User: The target is an XRE family transcriptional regulator: MEGLSHRLKQRREEMKFTQAKLGELAGMSQQSIQLIEAGETQRPRKLIELATALKCDAAWLIYGSTGPRAA

The starting binder is a nanobody: QVQLVESGGGMVQPGGSLRLSCAASGFGEGEYLDSWVRRAPGKGPEWVSTIIEEAGYISYADSVKGRFTISRDNAKNTLYLQMNSLKPEDTALYYCARIILSDGPGGGEHWGQGTQVTVSS

The predicted pose of the binder on its target:
């Protein structure tokens, strides 16, 4: 299964960030990151900030393998 | 109540140009992620381009970079895709999609019916 929750967690772990660290970089709480990774928030308003922190493309976070991954 | 309607498709020779439009209606104010996605015969969906106007974000698939340009006219609530230097592999049904960004559960995702682009000699 692919989705934002999976791609965010995968990229965060590749970058060796905790949820708290990713939250700090994106201007979000650790709990907000956890909700995305749990599938509760599917289209976060801070999508661009997350993509920037993870050095990836916002379109890739939303569309996955149908779009480019690299920022 | 919300609706996305694509237009501007047609048949064109290789090397030609087309401009696709996607008219949005029934949407309120919001932060939107707008995209073009295409589906070639016998293939799955292929993302083409995305714009988030309020963030100044634009991105393109590698296969269309330098040839396609996405834009949005907020006064007309219309998303555009200018397609230049068209190739036979660009033949597909082109859909526009709008995602309503939200910190709540779900958010919104909406699609049009598509407009056909056929590139053949």
């Amino acid at each position: 299964m692919e989705g934002l929750s999976h791609r965010l967690k995968q990229r965060r772990e590749e970058m060796k960030f905790t949820q708290a660290k990713l939250g700090e970089l994106a201007g979000m709480s650790q709990q907000s990151i956890q909700l995305i990774e749990a599938g509760e928030t599917q289209r976060p308003r801070k999508l661009i900030e997350l993509a920037t922190a993870l050095k990836c493309d916002a379109a890739w976070l939303i569309y996955g393998s149908t779009g480019p991954r690299a920022a | 109540q919300v609706q996305l309607v694509e237009s501007g498709g047609g048949m064109v020779q290789p090397g030609g140009s087309l401009r696709l439009s996607c008219a949005a209606s029934g949407f309120g104010e919001g932060e939107y992620l707008d995209s073009w996605v295409r589906r070639a015969p016998g293939k799955g969906p292929e993302w083409v381009s995305t714009i988030i106007e309020e963030a100044g974000y634009i991105s393109y698939a590698d296969s269309v970079k330098g040839r396609f340009t996405i834009s949005r006219d907020n006064a007309k609530n219309t998303l555009y895709l200018q397609m230049n230097s068209l190739k036979p592999e660009d033949t597909a049904l082109y859909y526009c999609a709008r995602i309503i960004l939200s910190d709540g559960p779900g958010g919104g995702e909406h699609w049009g019916q598509g407009t056909q682009v056929t590139v053949s000699s």

Where do they meet?

Advisor: The target offers a helical patch around Ile48, Ala58, Ala59 and Tyr63, with Asp57 beside it, and a loop running from Glu40 to Arg45. The nanobody covers the patch with CDR1, CDR2 and its framework residue Trp47, while CDR3 lies along the loop. Numbering is sequential along each chain, not an antibody scheme. All structures and binding effects here are computed, not measured.

User: Binder Ser59 hydrogen-bonds to target Asp57, and binder Asp103 rests on target Arg45 and bonds to its backbone. Does binding survive S59L+D103M intact?

Advisor: No, it is predicted to weaken sharply, and no reliable pose emerges. Neither hydrophobic replacement can make the old side-chain hydrogen bonds, a likely cause, though the two swaps cannot be judged separately.

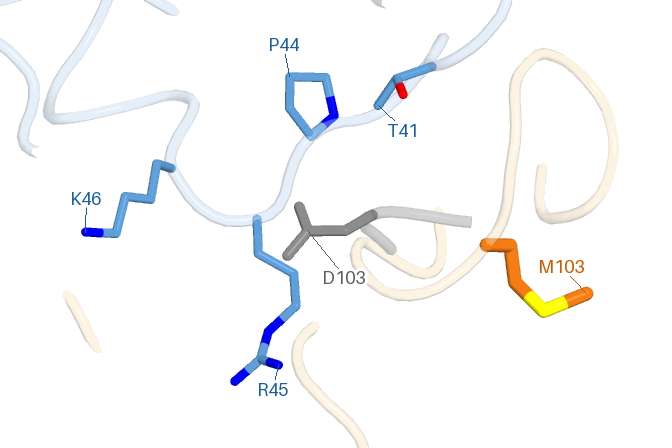
D103M laid onto the parent's pose near target Thr41, Pro44, Arg45 and Lys46, with the old side chain gray, the new one orange and target residues blue. Here and below, any dashes link polar atoms that lie close in one sampled model; the text counts only contacts that most of the models share.

User: Binder Ser35 sits against target Tyr63 and hydrogen-bonds to it. Would S35V bind any differently from the parent sequence?

Advisor: Yes, far more weakly in the prediction, with no dependable placement on the target. Valine removes the hydroxyl and adds a branch, so this spot probably needs a small hydrogen-bonding side chain.

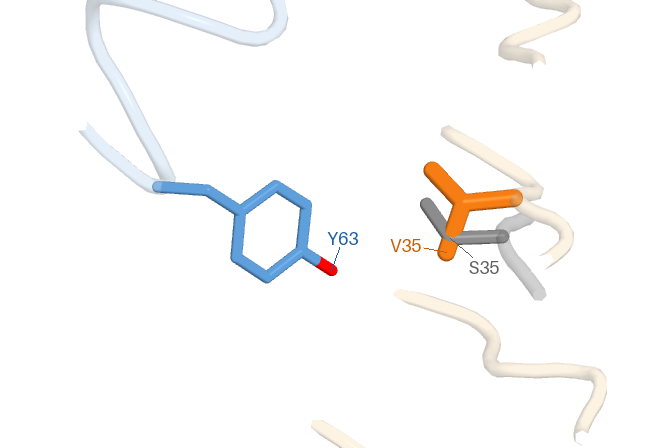
S35V beside target Tyr63.

User: In CDR3, Ile99 leans on target Arg43, which binder Gly108 only grazes. Should I99V+G108Y be considered a downgrade?

Advisor: No, essentially a lateral move in predicted binding. Val99 still reaches target Arg43, Tyr108 finds no lasting partner, and binder Gly106 gains a backbone hydrogen bond with target Glu40. The shorter hydrophobic side chain seems adequate here.

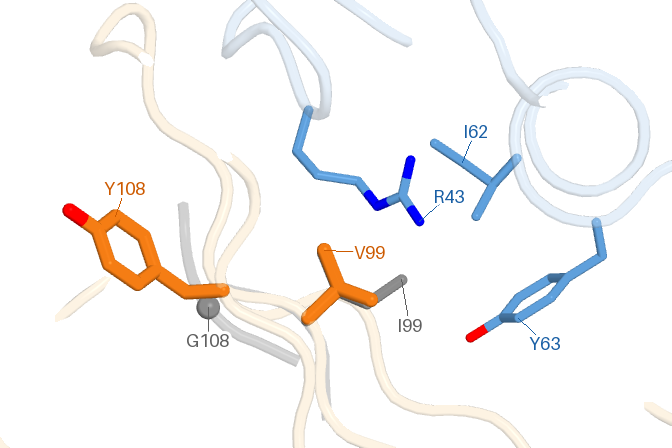
I99V+G108Y with target Arg43, Ile62 and Tyr63.

User: Leu33 in CDR1 contacts target Tyr63, and binder Ile99 contacts target Arg43. Does L33M+I99D undermine what the parent sequence does well?

Advisor: No, it is predicted to keep pace. Met33 spreads across target Leu47, Ala59, Ile62 and Tyr63. Asp99 stays against target Arg43, adding a salt bridge to it and a hydrogen bond to target Tyr63. The cost of burying a charge may cancel these gains.

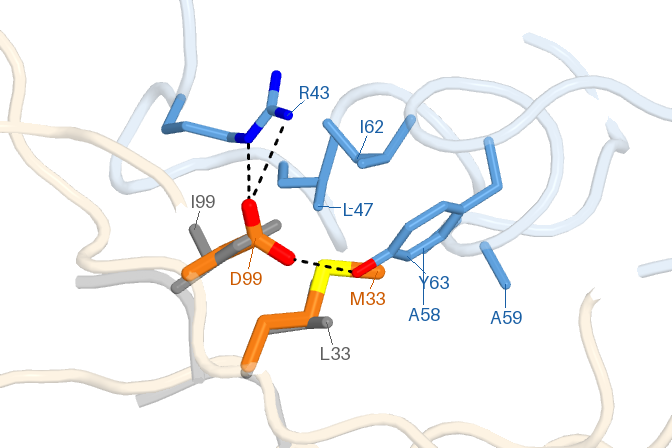
L33M+I99D among target Arg43, Leu47, Ala59, Ile62 and Tyr63.

User: Binder Ser35 bonds to target Tyr63, while Leu101 in CDR3 lies against target Arg43. Does binding survive S35K+L101I?

Advisor: No, computed binding falls steeply, and the pose becomes uncertain. A long, charged lysine probably fits poorly in the serine's place, which would agree with S35V, but Ile101 may contribute too.

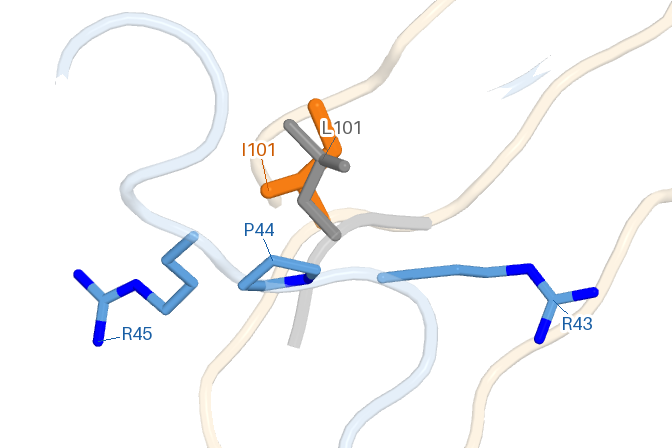
L101I laid onto the parent's pose beside target Arg43, Pro44 and Arg45.

User: Pro105 in CDR3 just brushes target Glu40. Would P105K change binding?

Advisor: No, essentially no change is predicted. Lys105 also only brushes target Glu40, forming no salt bridge despite the opposite charges, while binder Gly108 gains a backbone hydrogen bond to target Arg43. The lysine may be too exposed to matter.

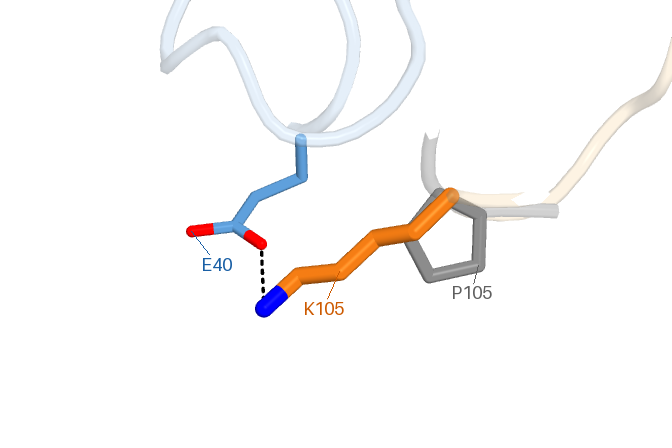
P105K near target Glu40.

User: Binder Ser102 pairs backbone to backbone with target Arg43, and binder Pro105 skims target Glu40. Is S102L+P105S a downgrade?

Advisor: No, it is modelled as a sideways step. Leu102 keeps the backbone bond, which probably depends little on the side chain, and Ser105 lightly touches target Glu40 and Arg43. Binder Gly104 gains a backbone hydrogen bond to target Thr41, perhaps offsetting the loss of binder Glu109's salt bridge with target Arg43.

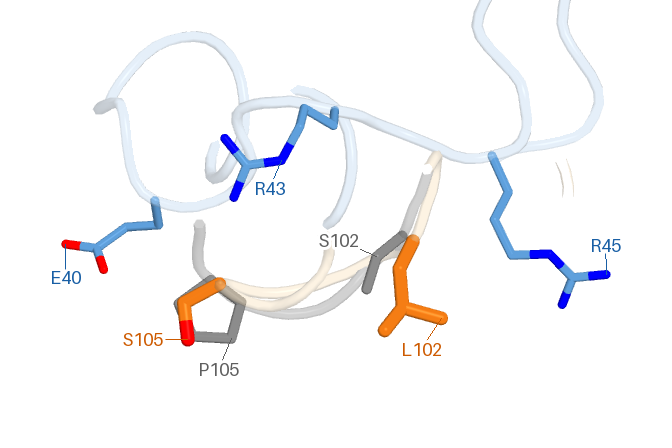
S102L+P105S with target Glu40, Arg43 and Arg45.

User: Binder Leu33 rests on target Tyr63, and binder Ser102 holds the backbone of target Arg43. Does L33M+S102T undermine that arrangement?

Advisor: No, predicted binding holds level. Thr102 preserves the backbone pairing, and Met33 again reaches target Leu47, Ala59, Ile62 and Tyr63. In neither variant carrying this methionine does its wider reach come with a net gain.

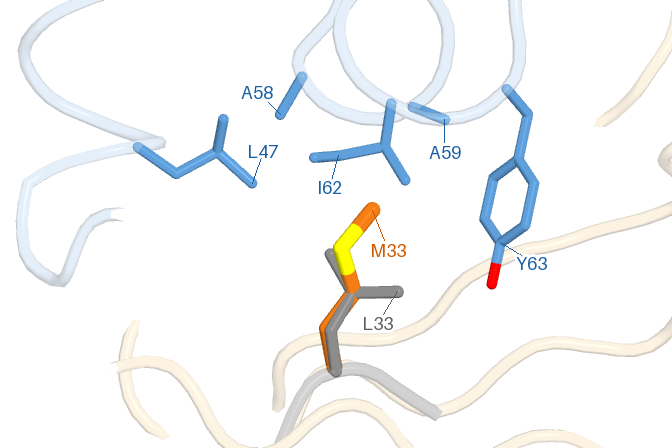
L33M among target Leu47, Ala58, Ala59, Ile62 and Tyr63.

User: Ile100 in CDR3 makes only glancing contact with target Arg43. Does binding come through I100D intact?

Advisor: No, it is expected to weaken greatly. Asp100 has no stable target contact, and the pose shifts. Binder Trp47, Tyr57 and Leu101 lose their packing against target Thr66, Ile48 and Arg43, respectively, while binder Thr50 meets target Ala59. The isoleucine may support CDR3's shape from within, a role ill suited to a charge.

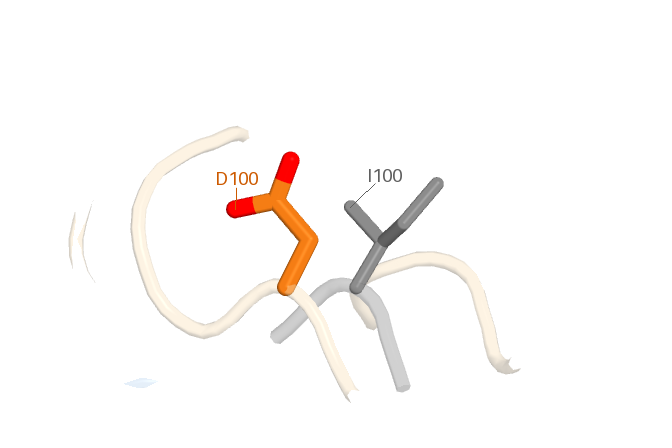
I100D, with no target residue close enough to draw.

User: Glu31 in CDR1 grazes target Arg45, as binder Gly108 does target Arg43. Would E31M+G108E bind any differently?

Advisor: Yes, more strongly by prediction, so this variant becomes the parent sequence. Met31 and Glu108 still only graze the same arginines, so their contacts do not explain the gain. Moving a negative charge toward target Arg43 might help, but neither swap is isolated.

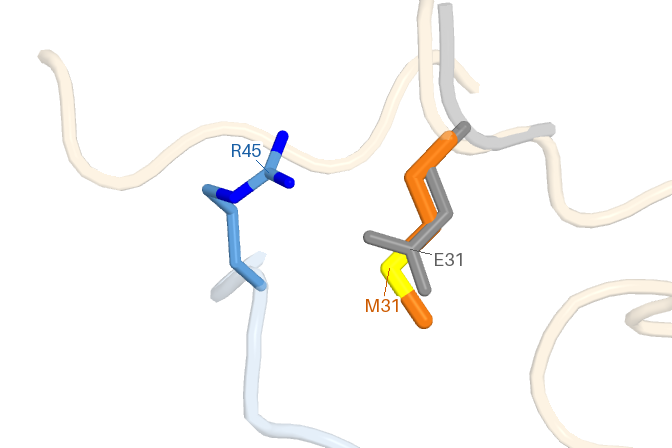
E31M near target Arg45.

User: In this parent, binder Ser59 bonds to target Asp57, and binder Gly106 makes backbone hydrogen bonds with target Glu40 and Gln42. Should S59T+G106Y count as a downgrade?

Advisor: Yes, a predicted downgrade. Thr59 loses the hydrogen bond and merely skims target Asp57, Ala59 and Pro68, while Tyr106 has no persistent contact. Threonine's methyl may misdirect its hydroxyl, and the CDR3 turn may need glycine's flexibility. Either could account for the drop.

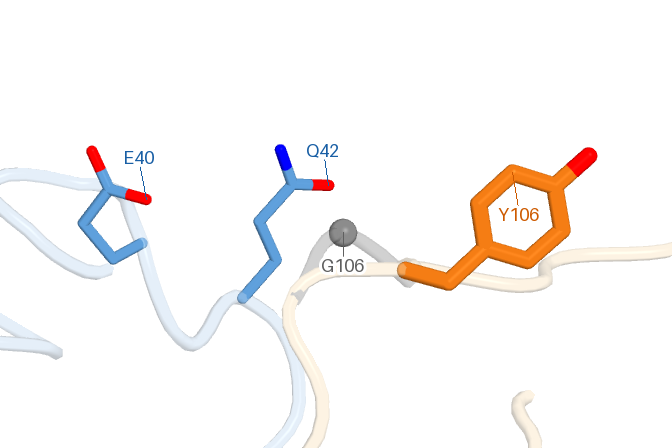
G106Y with target Glu40 and Gln42.

User: In CDR3, Ala97 has no regular target contact, and Gly104 lightly touches target Glu40 and Thr41. Does A97V+G104E undermine the parent sequence?

Advisor: No, it is predicted to build on it, and both swaps are carried forward. Val97 just reaches target Tyr63, and Glu104 keeps the glycine's faint contacts. So little changes at the interface that the cause is unclear, though one or both swaps might steady CDR3.

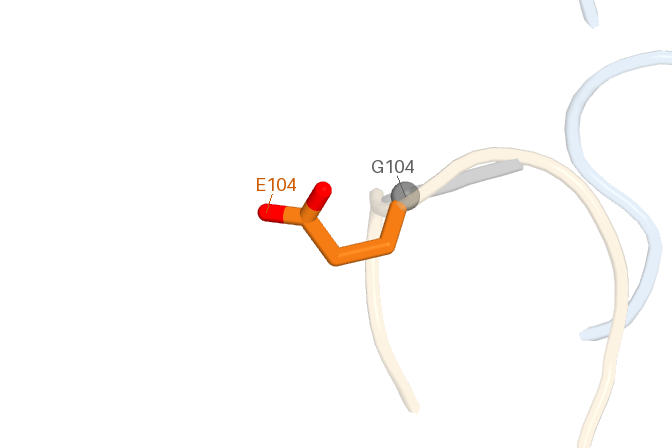
G104E, with no target residue near enough to show.

User: Binder Asp103 lies against target Arg45 and bonds to its backbone, while binder Pro105 brushes target Glu40. Does binding survive D103T+P105R intact?

Advisor: No, modelled binding weakens. Thr103 still contacts target Arg45 but loses the hydrogen bond. Arg105 settles on target Glu40, binder Leu101 reaches target Pro44, and binder Ser102 gains a backbone bond with target Arg45, yet these do not compensate. Since position 105 tolerates lysine, losing the aspartate is the likelier cause.

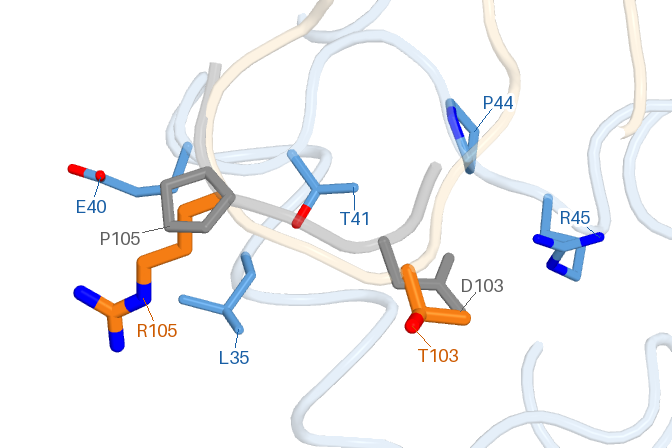
D103T+P105R with target Glu40, Thr41, Pro44 and Arg45.

User: Glu109 in CDR3 forms a salt bridge with target Arg43. Would E109D make any difference?

Advisor: Yes, predicted binding is stronger, and the swap joins the parent sequence. Asp109 makes the same salt bridge with a side chain one carbon shorter. It may place the charge better or give up less freedom on binding, though the contacts alone do not say.

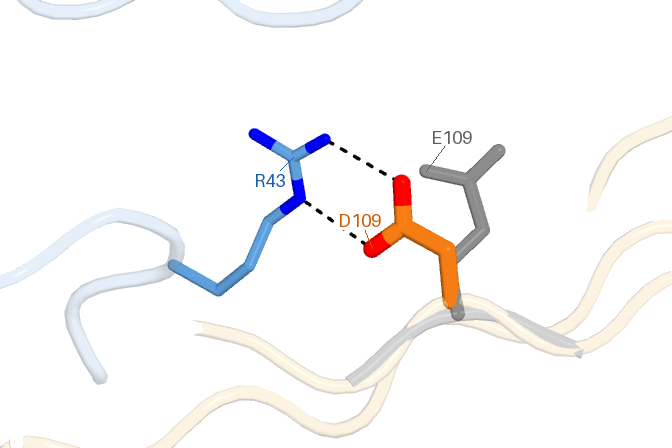
E109D beside target Arg43.

User: Binder Leu101 presses against target Arg43. Is L101Y a step down?

Advisor: Yes, a step down in computed binding. Tyr101 contacts target Pro44, Arg45 and Leu47 instead, and binder Ala55 meets target Ile48. Leucine's fit against the arginine seems worth more than the ring's broader contact elsewhere.

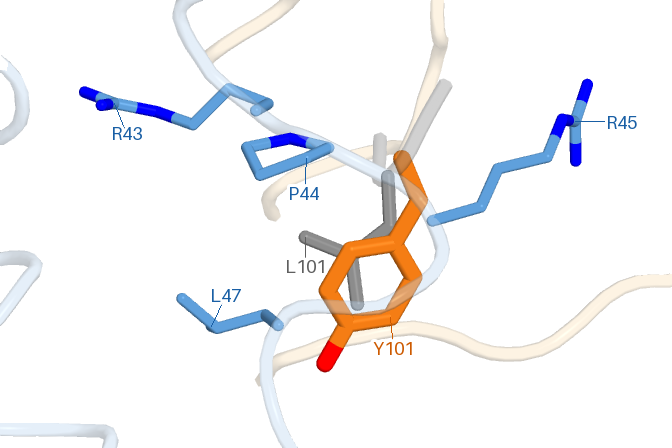
L101Y among target Arg43, Pro44, Arg45 and Leu47.

User: Binder Ile99 also rests on target Arg43. Does I99D alone undermine the present parent sequence?

Advisor: Yes, it undermines predicted binding. Asp99 keeps that contact, forms a salt bridge with target Arg43 and hydrogen-bonds to target Tyr63. However, binder Asp109 loses its own bridge, and binder Val37 loses its packing against target Tyr63. The two aspartates may compete for one arginine. The neutral L33M+I99D variant has a different background, including Met33 and the longer Glu109, which may explain the contrast.

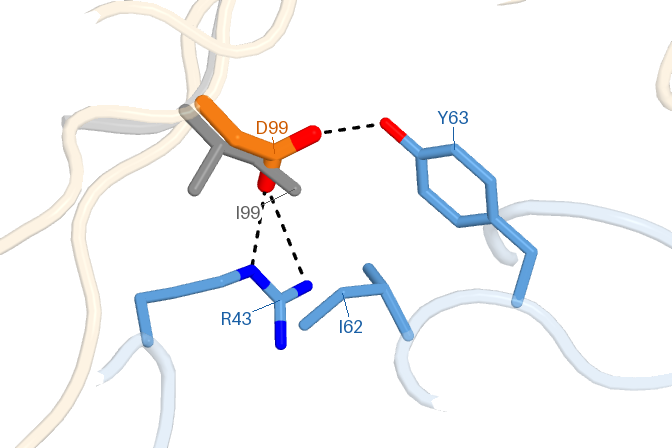
I99D with target Arg43, Ile62 and Tyr63.

User: Binder Asp109 pairs its charge with target Arg43. Does binding survive D109Y?

Advisor: No, a large loss is predicted. Tyr109 gives up the salt bridge and lies against target Tyr63. The backbones of binder Ile100 and Gly106 gain hydrogen bonds to target Arg43, but that glycine loses its bond with target Gln42. These neutral contacts appear to be poor substitutes for a well-placed acid.

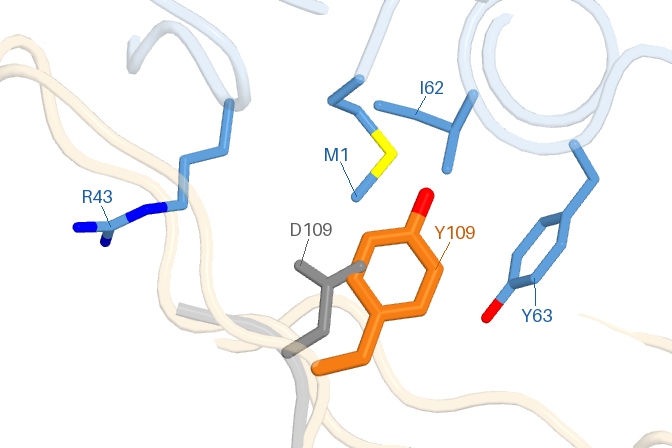
D109Y with target Met1, Arg43, Ile62 and Tyr63.

User: Binder Ile99 and Asp109 both engage target Arg43, by packing and by a salt bridge. Would I99V+D109E bind any differently?

Advisor: Yes, more weakly according to the prediction. Val99 and Glu109 retain both interactions, while packing against target Tyr63 passes from binder Val37 to binder Leu33. Undoing the favorable E109D is the likelier cause, since I99V is tolerated alongside G108Y, but valine may play a part.

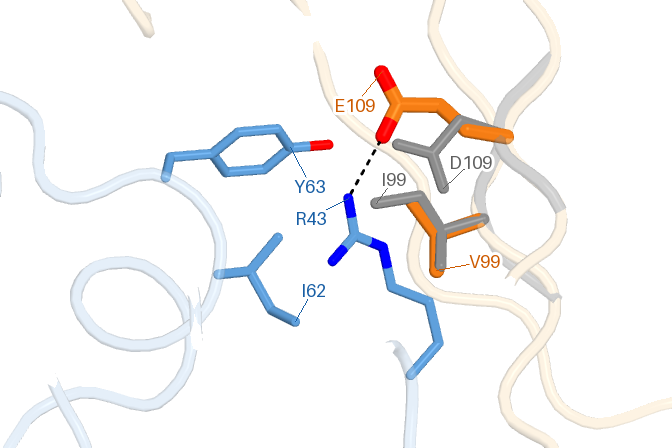
I99V+D109E with target Arg43, Ile62 and Tyr63.

User: Which design comes out best overall?

Advisor: The variant carrying E31M+A97V+G104E+G108E+E109D, predicted to bind far better than the start, with a confidently modelled interface: QVQLVESGGGMVQPGGSLRLSCAASGFGEGMYLDSWVRRAPGKGPEWVSTIIEEAGYISYADSVKGRFTISRDNAKNTLYLQMNSLKPEDTALYYCVRIILSDEPGGEDHWGQGTQVTVSS

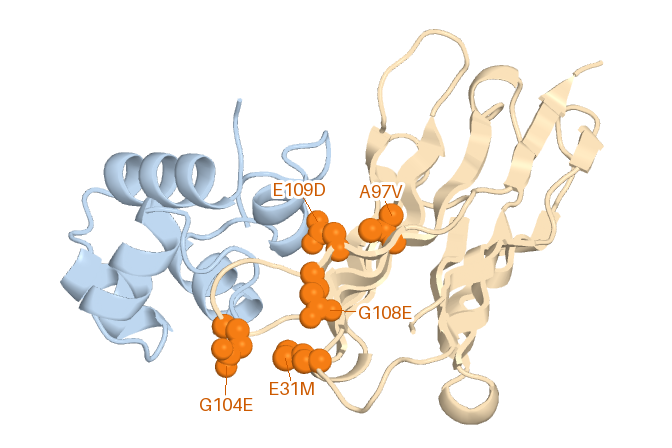
The whole final complex, with the target pale blue, the binder pale orange and side chains that differ from the start as orange spheres.

User: What does this target want from a binder?

Advisor: On the helical patch, the predictions favor small hydroxyl side chains, with binder Ser35 bonding to target Tyr63 and binder Ser59 to target Asp57. Around them, binder Val37, Trp47, Ile52 and Tyr57 supply hydrophobic and aromatic packing, though no variant tests those positions.

Along the target's loop, they favor enclosing its Arg43 with the binder's aliphatic Ile99 and Leu101 and a short acid, Asp109. Binder Asp103 holds the backbone of target Arg45, while binder Ser102 and Gly106 pair with the loop through their own backbones. Binder positions 33, 102 and 105 tolerate some variation, and E31M+G108E and A97V+G104E are favored as pairs despite little direct contact.

The predictions argue against valine or lysine at binder position 35, aspartate at 100, tyrosine at 101 or 109, and a second aspartate at 99 alongside Asp109. Variants replacing binder Ser59, Asp103 or Gly106 also fare worse, though always with another swap present. Extra contacts generally do not repay the loss of a well-placed hydrogen bond or salt bridge.